# Nanobody design against a Vibrionaceae GIY-YIG domain-containing protein

Target: MLDKTANQCDWFVYLIRTKDAALYCGVTTDVDRRFNEHQENGTKTAKYLRGKQPLILAWYKRVGDKRLAMRLEYRIKRLKKTQKERLCCDEKYWLVFLSTTD

Starting nanobody, numbered sequentially like the target: QVQLQESGGGLVQAGGSLRLSCAASGSTISNSRVTWYRQAPGKQREWVATMGTDGEIMYASSVEGRFTLSRDNAKNTVYLQMNSLKPEDTAVYYCNLLQSVKDYWGQGTQVTVSS

The predicted pose of the binder on its target:
């Protein structure tokens, strides 16, 4: 895997809503493919999401850089649910959050 | 360009019903994630319900059983049927369309539920 040079692929950070209304954060280069993998409830489904279908792709943002995407994932996973909900519906909150991530 | 127009809001007594519409132009609604949010005065915008591109529907626990999402592809419109309305449902309701990497928002429609 040579993805440390993958700055030529766009990276996305995303939030998935589970059947219990929880929000799960992940990163990917292909949001539709990754969401479909999670929805199928198979071997490619993240452990946290298994058995929590149906899922809905609640939110995603293009961030370009893999390292930035991983930093954002780390920070977003540590947010309270109300803060994750705010990311989904408050563009200014997202932009400030992004600007404070290196 | 994608534009969204919410409609169907108004004043209704508690226990009543309203049907909100989110009509889209410039894009096909069936290939988008459609979400309703609401915002009461002085409160944060709150998730209400989402229809995914695969047709899966999810509701916030505060509205489940009372609100129903549906879609009319021929009219390029999503509906939110709101039954058994309560004063705490009073808010401006916004439709959000998430398509690829872009969010689109309507102007909102006011729903006021009197006791």
């Amino acid at each position: 895997m040579l993805d440390k040079t993958a700055n030529q692929c766009d990276w996305f950070v995303y939030l998935i809503r589970t059947k219990d209304a929880a929000l799960y954060c992940g990163v990917t280069t292909d949001v539709d493919r990754r969401f479909n993998e999670h929805q199928e409830n198979g071997t490619k489904t993240a452990k946290y999401l298994r058995g929590k279908q149906p899922l809905i792709l609640a939110w995603y943002k293009r961030v370009g850089d893999k390292r930035l995407a991983m930093r954002l994932e780390y920070r977003i996973k540590r947010l309270k649910k109300t803060q994750k909900e705010r990311l989904c519906c408050d563009e200014k909150y997202w932009l400030v959050f992004l600007s404070t991530t290196d | 360009q994608v534009q969204l127009q919410e409609s169907g809001g108004g004043l209704v007594q508690a226990g009543g019903s309203l049907r909100l519409s989110c009509a889209a132009s410039g894009s096909t609604i069936s290939n988008s994630r459609v979400t309703w949010y609401r915002q009461a005065p002085g409160k944060q915008r709150e998730w209400v319900a989402t229809m995914g591109t695969d047709g899966e529907i999810m509701y916030a626990s505060s509205v489940e059983g009372r609100f129903t999402l549906s879609r009319d592809n021929a009219k390029n419109t999503v509906y939110l049927q709101m039954n058994s309305l309560k004063p705490e449902d009073t808010a401006v309701y916004y439709c959000n369309l998430l398509q690829s990497v872009k969010d689109y928002w309507g102007q909102g429609t006011q729903v006021t539920v009197s006791s």

All structures and binding changes here are computer predictions, not laboratory measurements.

## The binder's CDR loops

Problem 1. The starting nanobody has no reliable pose, so its CDR2 residue G52 has no assignable contacts. Does G52Y improve predicted binding?

Solution. No, it makes predicted binding worse. The pose remains uncertain, leaving no contacts to explain why. The starting design stays the parent.

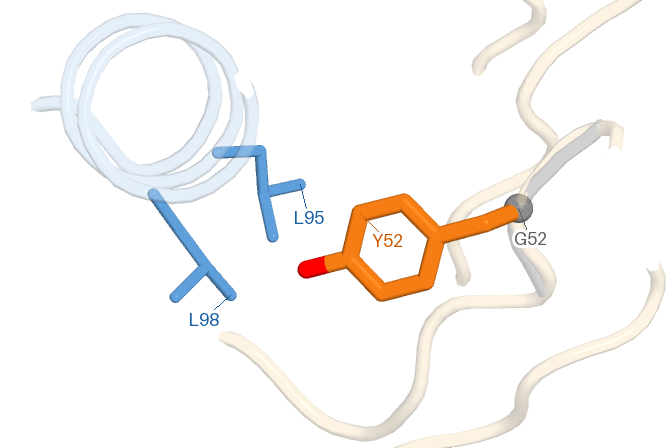
G52Y near target L95 and L98, with the old binder laid onto the new pose (old side chain gray, new orange, target residues blue). Dashes in these pictures mark polar contacts in a single prediction; the text counts only contacts that most of the models share.

Problem 2. The binder's CDR3 residues V101 and D103 also lack defined contacts. Does V101G/D103S cost us any predicted binding?

Solution. No, it brings a large predicted gain and becomes the parent. A credible pose appears, with the G101 backbone hydrogen-bonding to target Y60, while S103 has no consistent partner. Shedding a branched side chain and a charge may let the loop approach the target, though this trial cannot separate the two replacements.

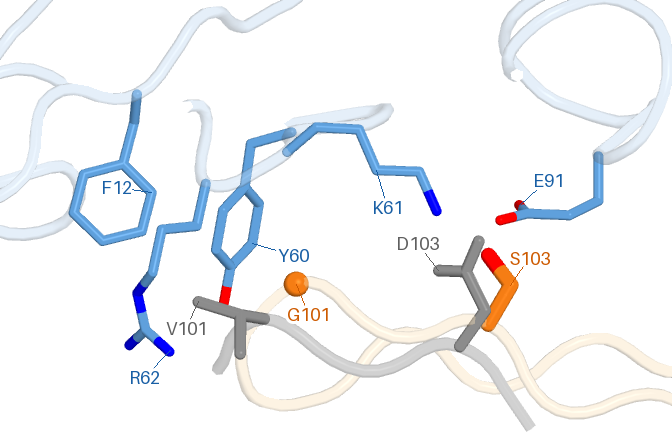
V101G/D103S with target Y60, K61, R62 and E91.

Problem 3. In CDR1, binder R33 rests against target L57. State how R33I alters the modelled interaction.

Solution. The modelled interaction is enhanced, and R33I is carried forward. I33 keeps the L57 contact and adds target Y60. A compact hydrophobic side chain probably suits this leucine and aromatic ring better than a long, charged one.

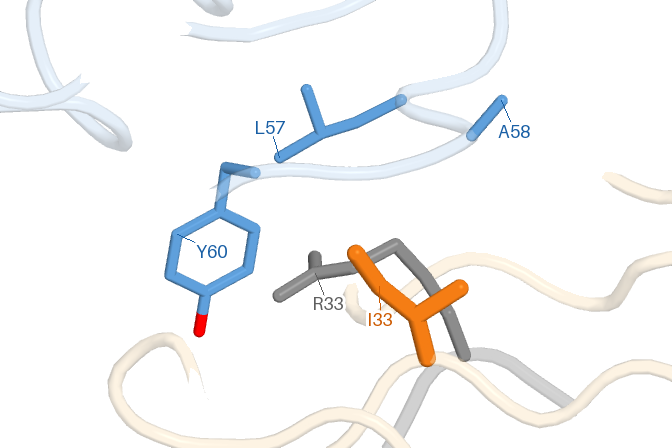
R33I with target L57, A58 and Y60.

## CDR3 and CDR2 along the target's strands

Problem 4. Binder L98 lies against target W59 and Y60, and the binder's S100 backbone hydrogen-bonds to Y60. Rate L98F/S100N as positive, negative or null for predicted affinity.

Solution. Strongly negative, most likely, so the parent stands. The model can no longer place the binder reliably. Both replacements add bulk and may crowd the loop against Y60, but either could be responsible.

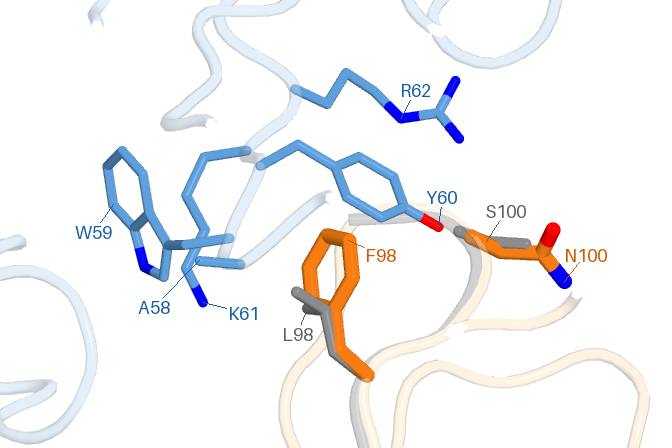
L98F/S100N laid onto the parent's pose, near target W59, Y60 and K61.

Problem 5. In CDR2, binder E56 touches target P54, while S100 has its backbone bond to target Y60. Would you expect E56T/S100E to loosen the binder's hold?

Solution. Yes, the predicted hold loosens greatly, and the pair is dropped. No dependable pose remains. Like the previous trial, this one enlarges position 100, which suggests limited room there without clearing E56T.

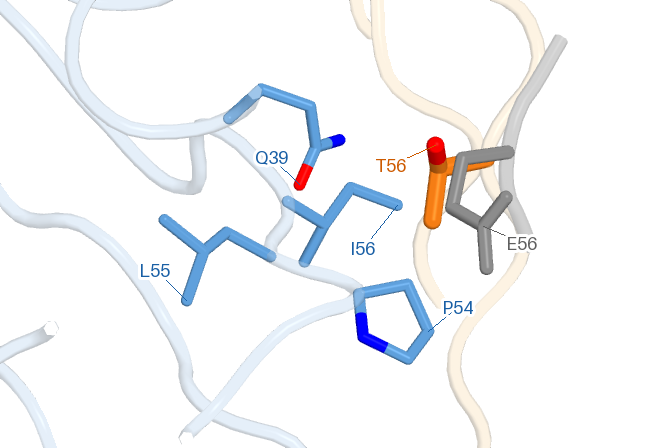
E56T laid onto the parent's pose, near target P54, L55 and I56.

Problem 6. In CDR2, binder M51 grazes target I56, and binder M58 lies across target R17, T18, L55 and I56. Does M51L/M58L improve predicted binding?

Solution. No, it makes predicted binding much worse, and both methionines stay. The pose becomes uncertain. Leucine is also hydrophobic, but its branched shape may fit less well than flexible methionine. M58 has more contacts to lose, although M51L could disturb the loop itself.

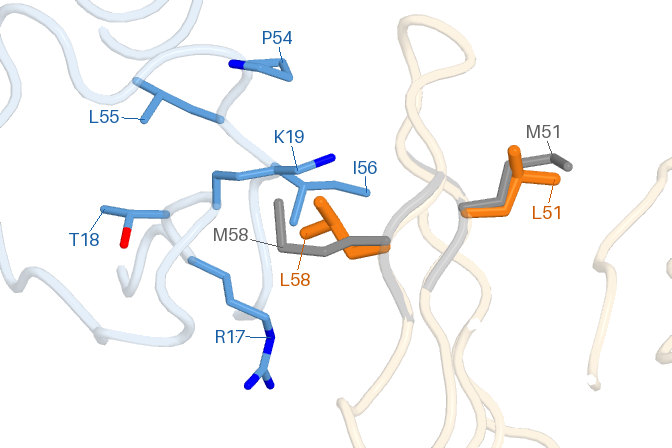
M51L/M58L laid onto the parent's pose, near target R17, T18, L55 and I56.

Problem 7. Binder Q99 only brushes target Y60, beside the backbone bond from S100. Does Q99K/S100G cost us any predicted binding?

Solution. No, it gains predicted binding and becomes the parent. K99 still only brushes Y60, and G100 keeps the backbone bond. Elsewhere, binder S103 gains hydrogen bonds to target K61 and E91, while binder E56 leaves target P54. Glycine may let CDR3 settle differently, but lysine's share is unknown.

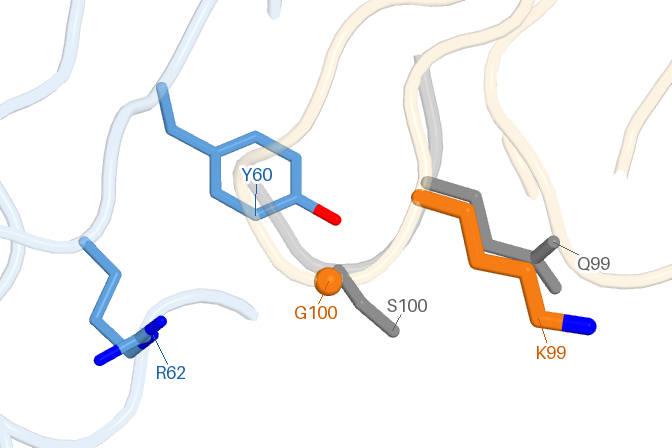
Q99K/S100G with target Y60 and R62.

Problem 8. Binder L98 still sits against target W59 and Y60. State how L98G alters the modelled interaction.

Solution. The modelled interaction is greatly diminished, and the parent is kept. The binder has no convincing pose. Glycine leaves no side chain to meet the target and makes the backbone more flexible, so this position probably needs to be filled.

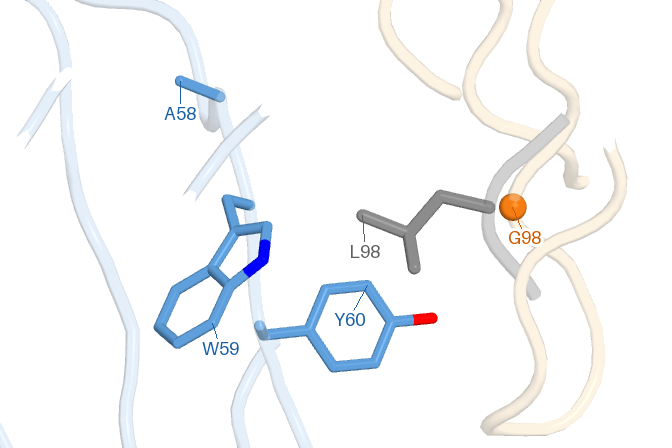
L98G laid onto the parent's pose, near target A58, W59 and Y60.

Problem 9. Binder S103 hydrogen-bonds to target K61 and E91. Rate S103P as positive, negative or null for predicted affinity.

Solution. Strongly negative, most likely, so serine stays. P103 makes only glancing contact with those two residues. Proline has neither a hydroxyl nor a backbone NH to offer these charged partners, and its ring may also strain the loop.

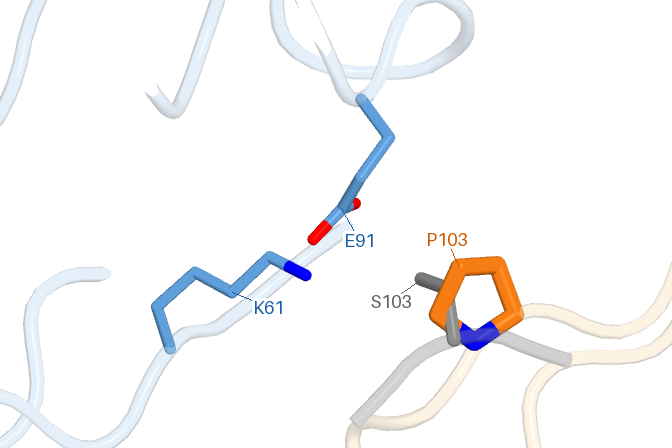
S103P with target K61 and E91.

Problem 10. Binder G52 lightly touches target I56, and binder G101 skims target Y60, K61 and R62. Would you expect G52D/G101D to loosen the binder's hold?

Solution. Yes, the predicted hold loosens sharply, and the parent is unchanged. The model finds no trustworthy pose. Aspartate at 101 might seem to complement K61 and R62, but either glycine may be providing clearance or a backbone shape that aspartate cannot match.

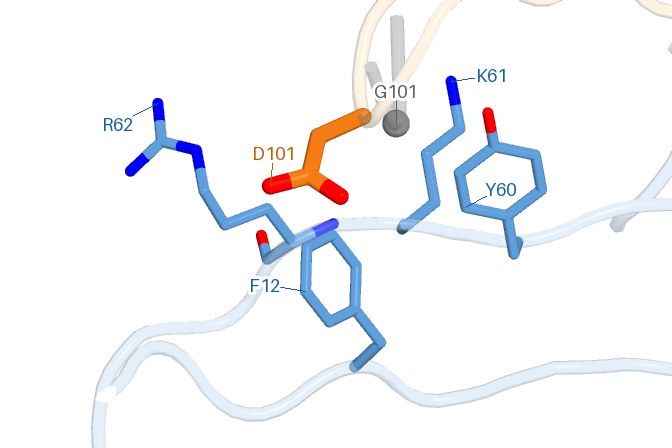
G101D laid onto the parent's pose, near target Y60, K61 and R62.

## Around target Y60

Problem 11. In CDR2, binder T53 has no lasting target contact, while binder L98 meets target W59 and Y60. Does T53R/L98N improve predicted binding?

Solution. Yes, predicted binding improves, and this variant becomes the parent. R53 forms a salt bridge with target D32 and leans on Y60. N98 touches Y60 and hydrogen-bonds to its backbone, and binder I33 now also meets target A58. Arginine supplies reach and a complementary charge, while asparagine adds a polar group at roughly leucine's size. This trial alone cannot divide the credit.

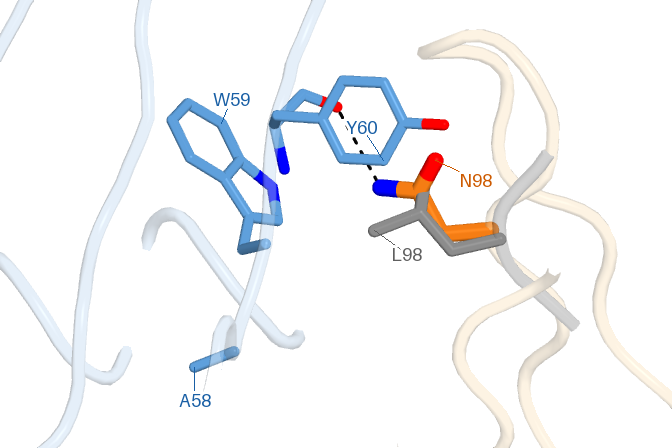
L98N with target A58, W59 and Y60.

Problem 12. Binder G101 skims target Y60, K61 and R62, and binder S103 now hydrogen-bonds only to K61. Does G101E/S103L cost us any predicted binding?

Solution. Yes, much predicted binding is lost, and the pair is discarded. The pose shifts, leaving E101 just touching R62 and L103 without a steady partner. The binder's G100 loses its bond to Y60. In the framework, Y37 loses its hydrogen bond to the target's C88 backbone, and R45 leaves target C89. Larger side chains at one or both positions probably displace the binder.

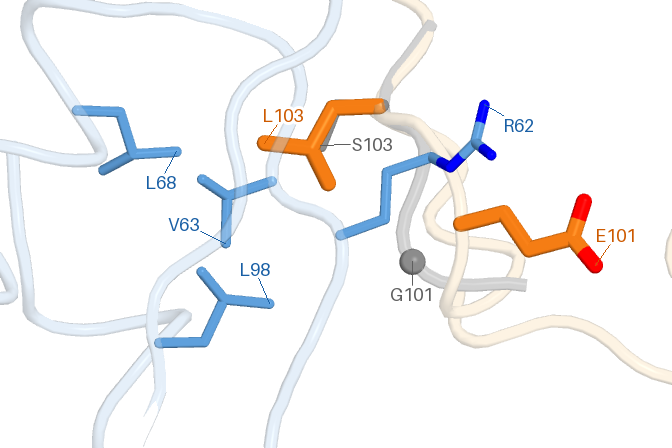
G101E/S103L near target R62, V63 and L68, with the old binder laid onto the new pose.

Problem 13. Binder I33 nestles against target L57, A58 and Y60. State how I33P alters the modelled interaction.

Solution. The modelled interaction is diminished, so isoleucine stays. P33 reaches only L57, and binder Y37 loses its bond to target C88. Being nonpolar is apparently not enough here, as proline's short ring covers less of the patch and may reshape CDR1.

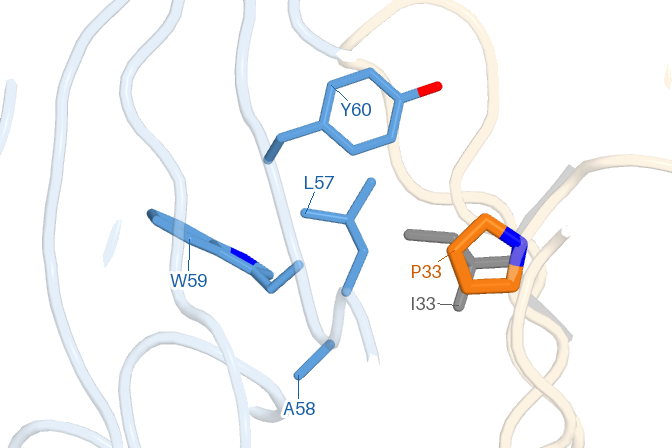
I33P with target L57, A58 and Y60.

## The target's I56 patch and the adjoining strand

Problem 14. Binder M58 now contacts target R17, T18 and I56. Rate M58W as positive, negative or null for predicted affinity.

Solution. Strongly negative, most likely, and methionine is retained. W58 touches target T18, K19, P54, L55 and I56, but no longer R17. This broader contact does not explain the decline. A rigid ring may simply fit less well than methionine's slender chain.

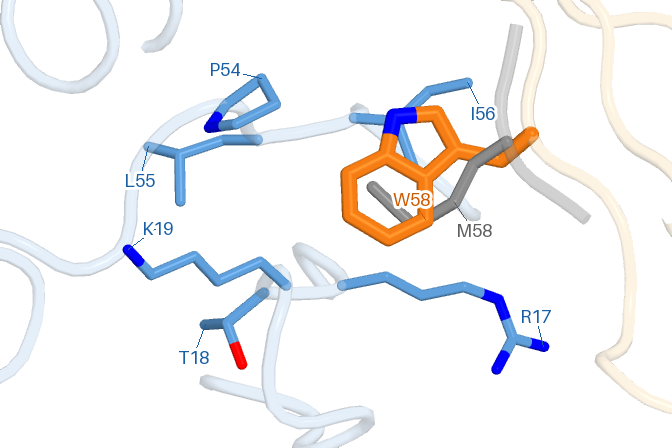
M58W with target R17, T18, K19, P54, L55 and I56.

Problem 15. Binder E56 now rests on target I56, and the binder's G100 backbone bonds to target Y60. Would you expect E56L/G100Y to loosen the binder's hold?

Solution. Yes, the predicted hold loosens greatly, and the parent stands. L56 moves to target P54, and Y100 has no stable contact. Binder M58 trades target R17 for P54, binder I33 leaves target A58, and binder Y37 loses its bond to target C88. Crowding at 100 would fit the earlier asparagine and glutamate trials, though each also carries a second replacement.

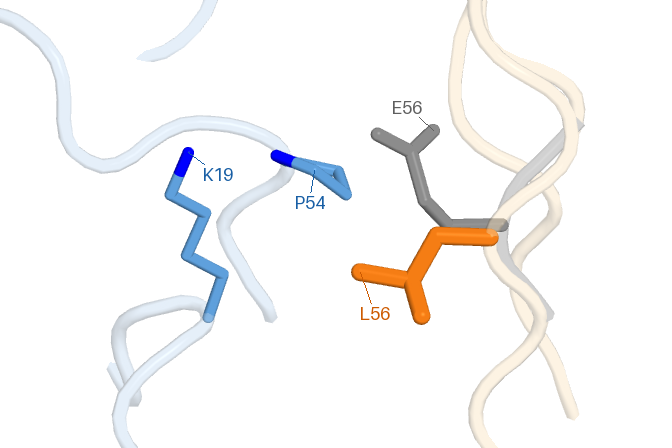
E56L near target K19 and P54, with the old binder laid onto the new pose.

Problem 16. Binder N98 touches target Y60 and hydrogen-bonds to its backbone. Does restoring leucine with N98L improve predicted binding?

Solution. No, it makes predicted binding worse, so asparagine stays. L98 regains target W59 and still touches Y60, but the hydrogen bond disappears and binder I33 leaves target A58. With R53 unchanged, this isolates a benefit from N98, probably because its amide satisfies a backbone group that leucine cannot.

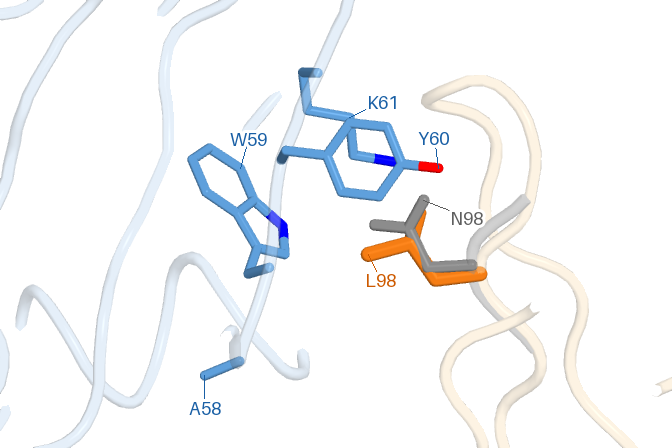
N98L with target A58, W59, Y60 and K61.

Problem 17. Binder G52 grazes target I56, and binder E56 rests on that same residue. Does G52R/E56Q cost us any predicted binding?

Solution. Yes, predicted binding falls, and the parent is kept. R52 contacts target F35 and I56, while Q56 keeps I56 and hydrogen-bonds to the target's L55 backbone. However, binder I33 loses target A58. The added contacts may come at the expense of the neighboring fit, and neither replacement can be singled out.

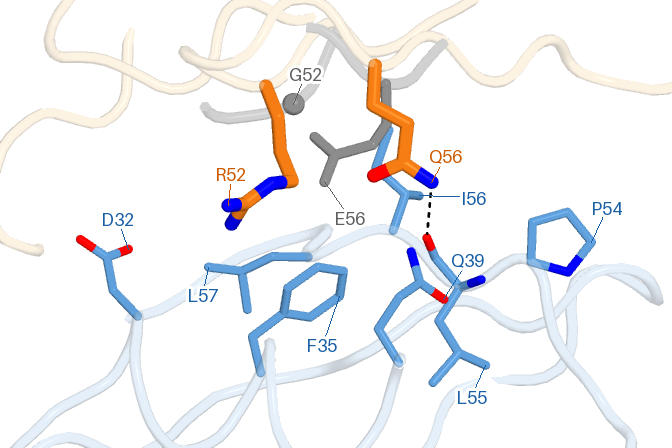
G52R/E56Q with target F35, L55, I56 and L57.

## What this target wants from a binder

The best design comes from trial 11 and carries R33I/T53R/L98N/Q99K/S100G/V101G/D103S. It has a confidently modelled interface and far better predicted binding than the start.

Final nanobody: QVQLQESGGGLVQAGGSLRLSCAASGSTISNSIVTWYRQAPGKQREWVATMGRDGEIMYASSVEGRFTLSRDNAKNTVYLQMNSLKPEDTAVYYCNLNKGGKSYWGQGTQVTVSS

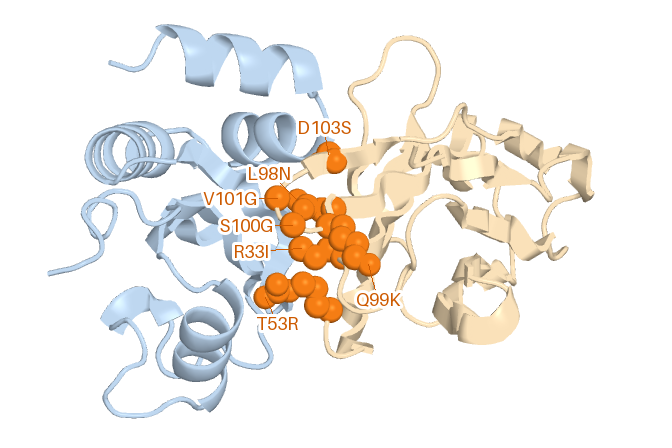
The whole final complex, with the target pale blue, the binder pale orange and side chains that differ from the start as orange spheres.

The predictions favor an interface centered on target Y60 and its strand. Binder position 33 does best with isoleucine, which covers target L57, A58 and Y60. Position 98 favors asparagine, a medium-sized side chain that can bond to the Y60 backbone. Small residues suit the rest of this contact: glycine at 100 for another backbone bond, glycine at 101, and serine at 103 to bond with target K61. Binder R53 adds a salt bridge to target D32, though its benefit, like that of K99, is never isolated.

On the flanks, the predictions favor keeping flexible binder M58 against target R17, T18 and I56, with binder T50 and E56 also on I56. The framework contacts are modelled but not tested by replacement: binder W47 meets target R17, Y37 bonds to target C88, and Y37, R45 and W105 gather around target C89.

The predictions argue against proline at binder positions 33 and 103, glycine at 98 and tyrosine at 52. Bulk or charge at 100 and 101 also fares poorly, although that evidence comes from paired replacements. Tryptophan at 58 is disfavored too, showing that touching more of this target does not ensure a better predicted fit.